Side-chain substitutions in a minibinder against RelE

The target was RelE, the toxin of a bacterial toxin-antitoxin system, or addiction module. The site lay largely on its loops and the strands beside them.

Target sequence: MRPQAELDIDEAYRWYEMQRDGLGDAFLQSVSDALERIKENPDGYQLIDGQKRRVLLHGFPYSLFFTIVDETVAVLGCFHASRNPTVWKKRR

Starting binder, 89 residues: SEREAELRHAESEIEAWRTMIEQVEQGFRDTQANFREVQRRLRAGEGSPRELRRELRQLRRVLRPQREDIAISRDYLREHIEERRRLRQ

Predicted structure:
Amino acid sequence: MRPQAELDIDEAYRWYEMQRDGLGDAFLQSVSDALERIKENPDGYQLIDGQKRRVLLHGFPYSLFFTIVDETVAVLGCFHASRNPTVWKKRR
Amino acid sequence: SEREAELRHAESEIEAWRTMIEQVEQGFRDTQANFREVQRRLRAGEGSPRELRRELRQLRRVLRPQREDIAISRDYLREHIEERRRLRQ
Repeated sequence: MRPQAELDIDEAYRWYEMQRDGLGDAFLQSVSDALERIKENPDGYQLIDGQKRRVLLHGFPYSLFFTIVDETVAVLGCFHASRNPTVWKKRR
Repeated sequence: SEREAELRHAESEIEAWRTMIEQVEQGFRDTQANFREVQRRLRAGEGSPRELRRELRQLRRVLRPQREDIAISRDYLREHIEERRRLRQ
């Protein structure tokens, strides 16, 4: 997990915890579940910009952006559906 | 008020899920178009049949989670629309 992606996830976690106790934990569980889906079918996610792929978080209007390097999943970012695409396109 | 805050949250979620659905549906349409083009090439004898069939199998693996994401996103949108309706009563 890239440091910038960790910051994205932490920001969303804190925002959801401010909305309701436990909602941030549910958000983190959805991230974990998405990572498992990637591991089970890494080629099942469309290339959307160069080598970057996207997976939807179930239950939250966010996506994880990732690439596959040497059979390892590298998460580049986690962004709300409304976020400007230029932000995640710059992630390495 | 608490009710007003809950209503604003529901409305924000509705907009976010509509945006997500648009994104996932566009990705699905793009994948379908790619699938149809690979099929056309295979029928036309363009390129390697073995590679083209492999591409089709790969595209099928992408289409399945895309369909699931569309369905799940529509379910979440419906839930927030119903929540907004309850809060307006």

The binder met this site with two helices. Helix 1 laid A16, W17 and M20 around the target's P61, while helix 2 ran past the target's D43, G44 and Q46 to H58 and G59. All structures and changes in binding described here were predicted by computation, and none was measured. Each trial was built on and compared with the baseline, meaning the best design up to that point.

1. R to E at position 61 and Q to M at position 66, both in helix 2, gave a far poorer predicted binder. The binder's R61 had only grazed the target's N41, D43 and G44, and glutamate made no lasting contact. The binder's Q66 had hydrogen-bonded to target Q46, whereas methionine lay against target Q19 in a different binding pose. Losing that bond or bringing an acid near D43 could each have contributed.

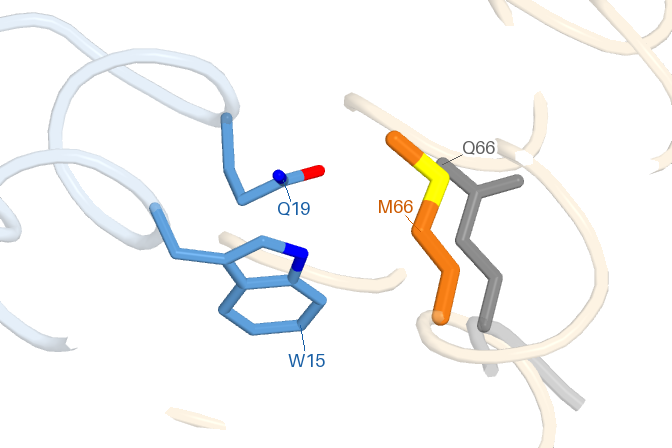
Q to M at position 66 near target W15 and Q19, with the old binder laid onto the new pose, the old side chain gray, the new one orange and target residues blue. Only one of the repeated predictions is pictured each time, with dashes for its possible hydrogen bonds; only those that persist from model to model count as bonds in the text.

2. W to V at position 17, in helix 1, was predicted to be very harmful. Tryptophan had covered the target's L56, G59, F60 and P61, and with valine the binder could not be placed reliably. A small branched side chain probably could not replace the broad ring against this loop.

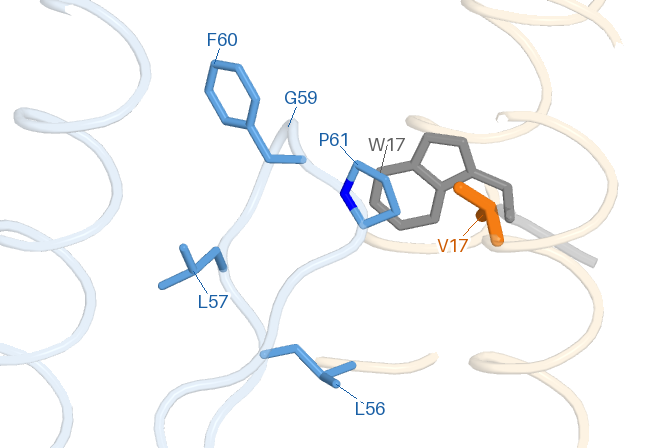
W to V at position 17, with target L56, G59, F60 and P61.

3. T to L at position 19, in helix 1, ranked higher and became the baseline. Threonine had rested on the target's A81, while leucine reached the neighbouring S82. Its extra length may have fitted this loop better. The gain came despite the loss of a hydrogen bond from binder Q58 to the backbone of target D43.

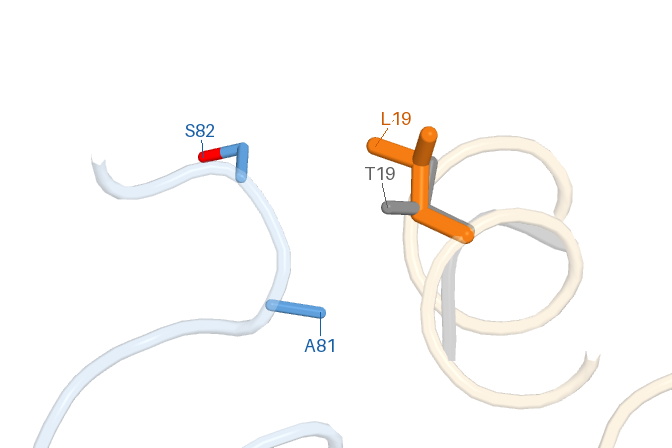
T to L at position 19, beside target A81 and S82.

4. P to R at position 65, in helix 2, left the ranking about level and was not kept. Proline had sat against the target's G44. Arginine lay along both G44 and Y45, hydrogen-bonding to Y45 and the G44 backbone, and binder V62 also reached Y45. However, binder D69 lost its hydrogen bond to target H58, which may have offset these additions.

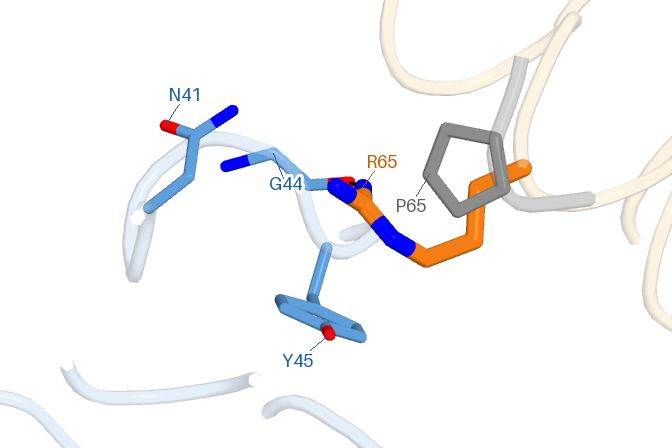
P to R at position 65, with target N41, G44 and Y45.

5. M to Q at position 20 with D to Y at position 30, both in helix 1, ranked far lower. Methionine had nestled among the target's L56, P61, Y62 and A81, and glutamine kept only L56 and A81. The new tyrosine leaned on target Q46, which aspartate had hardly reached. Among other shifts, binder Q23 lost its hydrogen bond to the A81 backbone. A polar amide in a largely nonpolar hollow was a plausible cause, though neither substitution was tested alone.

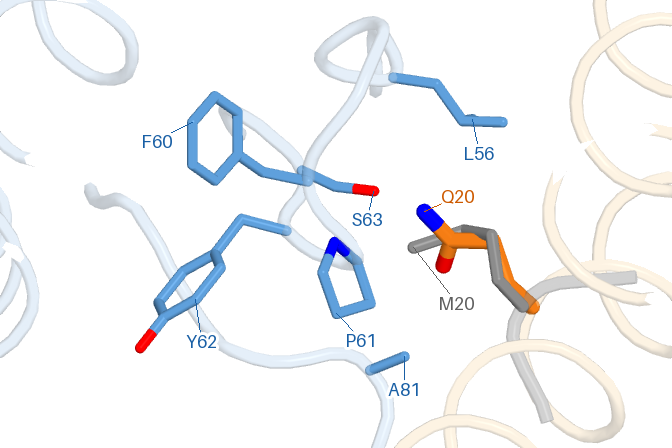
M to Q at position 20, among target L56, P61, Y62 and A81.

6. D to W at position 69, in helix 2, made a much poorer predicted binder. Aspartate had touched the target's L56 and hydrogen-bonded to its H58. The variant had no dependable pose, so its contacts were unknown, but the bulky ring may have lacked room where a short polar group had fitted.

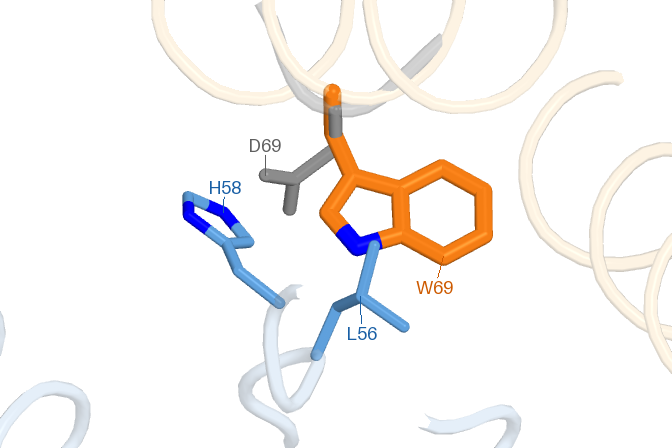
D to W at position 69 near target L56 and H58, with the variant laid onto the earlier design's pose.

7. E to A at position 13, in helix 1, together with Q to M at position 66 was predicted to be very harmful. Alanine gave up only a glancing contact with the target's P61. Methionine, lacking glutamine's amide, lost the hydrogen bond to target Q46 and scarcely met that residue. As in trial 1, this suggested a need for the amide, although the second substitution again prevented a firm attribution.

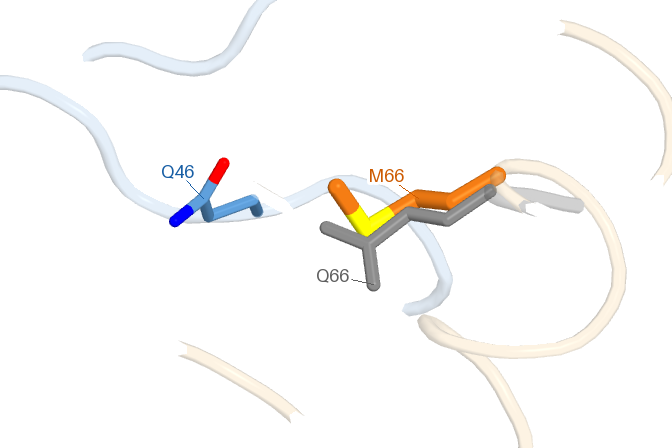
Q to M at position 66, beside target Q46.

8. With M to L at position 20 and Q to H at position 66, the design ranked far lower. Leucine kept the target's P61 and A81 but lost its L56 and Y62, and histidine touched target Q46 without the earlier hydrogen bond. The bond from binder D69 to target H58 also disappeared. Both substitutions preserved the general character of the side chain, so exact shape and reach may have mattered at either position.

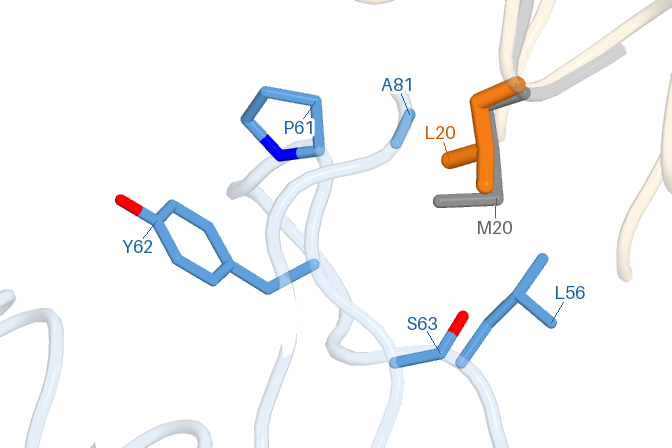
M to L at position 20, among target L56, P61, Y62 and A81.

9. Q to E at position 23, in helix 1, and V to M at position 62, in helix 2, produced a poorer predicted binder. Glutamine's hydrogen bonds to the target's R54 and A81 backbone gave way to a salt bridge with R54. Methionine added target Y45 to valine's contacts with G44 and Q46, and binder R61 gained a salt bridge to target D43. Meanwhile, binder Q66 lost its bond to Q46. The new charge pairs apparently did not repay the losses.

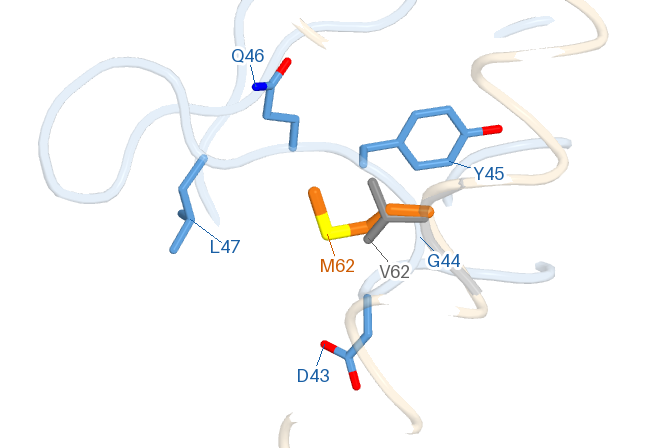
V to M at position 62, with target G44, Y45 and Q46.

10. L to S at position 19 was predicted to be harmful. Serine traded leucine's contact with the target's S82 for a hydrogen bond to the backbone of target A81, and binder Q58 regained its bond to target D43. Serine and threonine had now both trailed leucine, suggesting that reaching S82 was worth more than these hydrogen bonds.

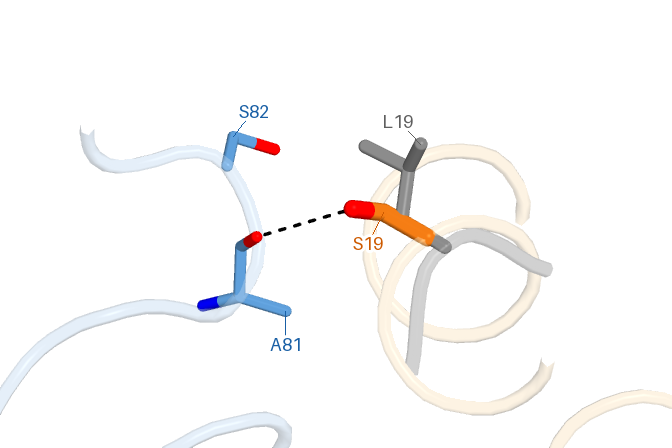
L to S at position 19, beside target A81 and S82.

11. P to R at position 65 combined with I to D at position 72, in helix 2, ranked higher, and both entered the baseline. Where proline had simply touched the target's G44, arginine hydrogen-bonded to its backbone and lay against target Y45. Aspartate only brushed target H58, on which isoleucine had rested, and binder H9 came into contact with target Q19. Since arginine alone had been neutral, the gain seemed to require aspartate, by itself or in combination. Its contacts did not explain why.

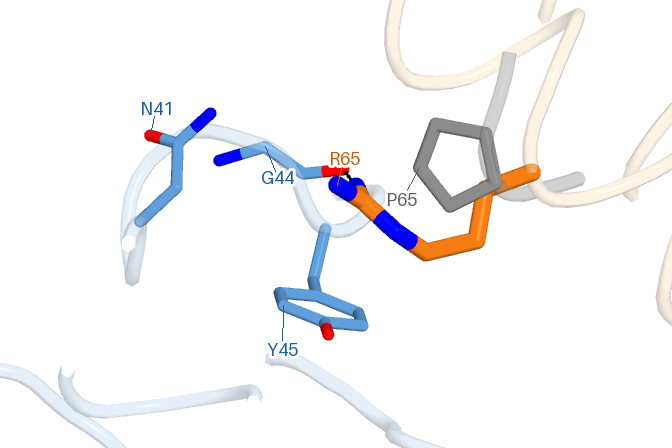
P to R at position 65, near target N41, G44 and Y45.

12. V to Y at position 62 was predicted to be harmless but no real help, so valine stayed. Tyrosine kept the contacts with the target's G44, Y45 and Q46 and added a hydrogen bond to its D43 backbone. Binder T31 and Q58 also gained hydrogen bonds to the target. There appeared to be room for a ring, but valine may already have supplied the useful packing.

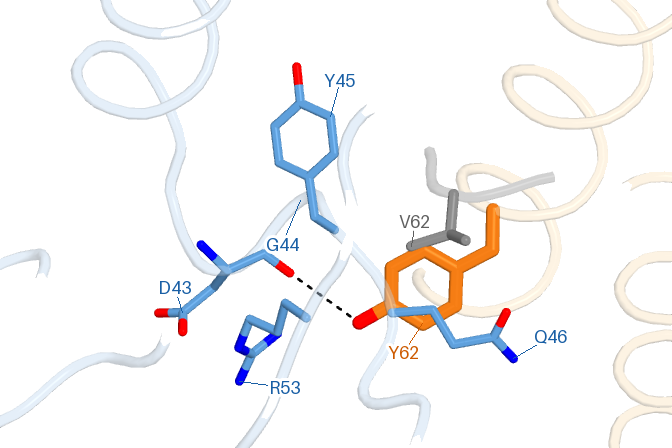
V to Y at position 62, with target D43, G44, Y45 and Q46.

13. H to Y at position 9, in helix 1, gave a better predicted binder and was carried forward. Histidine had met only the target's Q19, whereas tyrosine spread over its W15, Y16, Q19 and L23. Binder E13 also settled against target P61. The larger aromatic ring probably buried more of this mostly hydrophobic helical patch.

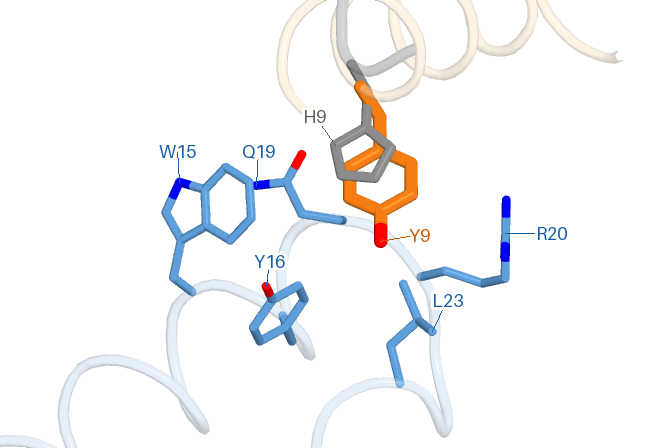
H to Y at position 9, with target W15, Y16, Q19 and L23.

14. A to Y at position 16, in helix 1, ranked far lower. Alanine's methyl group had sat directly on the target's P61, and no trustworthy pose emerged with tyrosine. The helix likely passed too close to the target here to admit a ring, a reminder that a small residue need not mark an empty space.

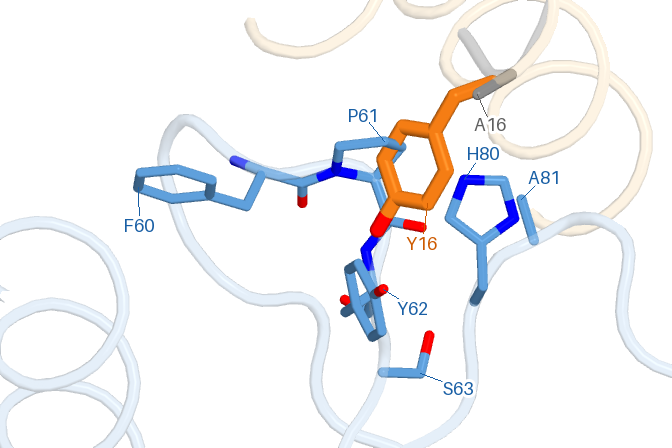
A to Y at position 16 near target F60, P61, Y62 and H80, with the variant laid onto the earlier design's pose.

15. L to K at position 19 ranked about the same, and leucine remained in the baseline. Lysine preserved the contact with the target's S82 and added a hydrogen bond to it. Its long carbon chain probably stood in for leucine, which fitted the idea that length counted here more than a nonpolar tip.

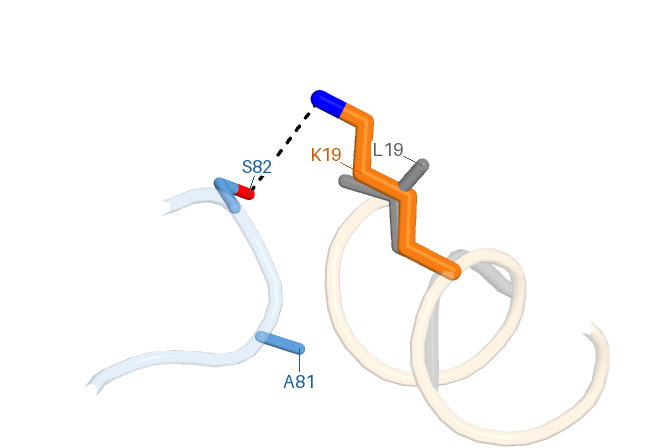
L to K at position 19, beside target A81 and S82.

16. Y to R at position 9 with Q to F at position 66 was predicted to be very harmful. Arginine gave up tyrosine's packing on the target's W15, Y16, Q19 and L23 and brought a positive charge close to target R20. Phenylalanine touched target Q46 but could not replace glutamine's hydrogen bond. Either substitution, or both, could have caused the fall.

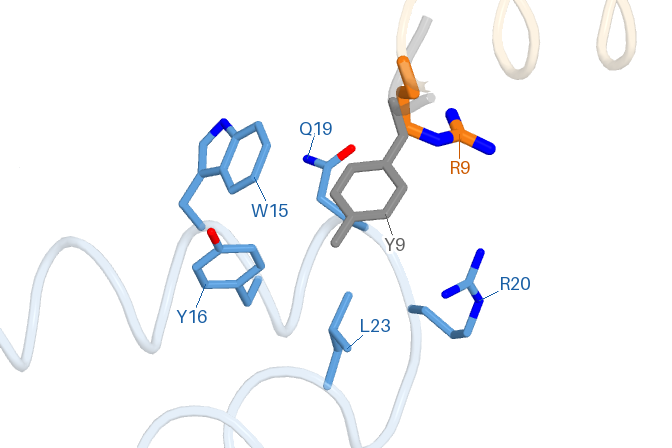
Y to R at position 9, with target W15, Y16, Q19, R20 and L23.

The best design was the one from trial 13, which ranked far higher than the start and had a confidently predicted interface. It carried H to Y at position 9, T to L at position 19, P to R at position 65 and I to D at position 72.

Final sequence: SEREAELRYAESEIEAWRLMIEQVEQGFRDTQANFREVQRRLRAGEGSPRELRRELRQLRRVLRRQREDIADSRDYLREHIEERRRLRQ

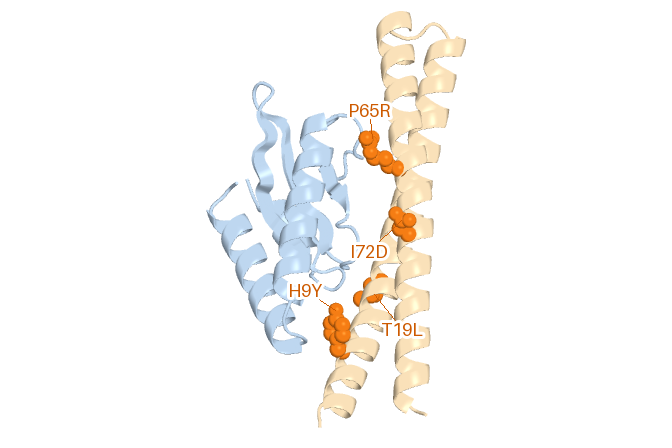
The whole final complex, with the target pale blue, the binder pale orange and the side chains that differ from the start as orange spheres.

Against RelE, the predictions favored a closely fitted nonpolar core around the target's P61, built from a small alanine at binder position 16, a broad tryptophan at 17 and probably a flexible methionine at 20. On either side of this core, they favored tyrosine at binder position 9 for the target's helical patch, and a side chain at 19 long enough to reach target S82, such as leucine or lysine.

On helix 2 of the binder, they favored keeping aspartate at 69 and glutamine at 66, the partner of target Q46, although positions 66 and 20 were only ever changed alongside another. Arginine at 65 was favored when paired with aspartate at 72, and position 62 accepted valine or tyrosine. The predictions argued against bulky rings at 16 or 69, short side chains at 17 or 19 and, less certainly, a positive charge facing target R20. Extra hydrogen bonds and salt bridges did not by themselves signal a better predicted binder, especially when existing contacts were lost in exchange.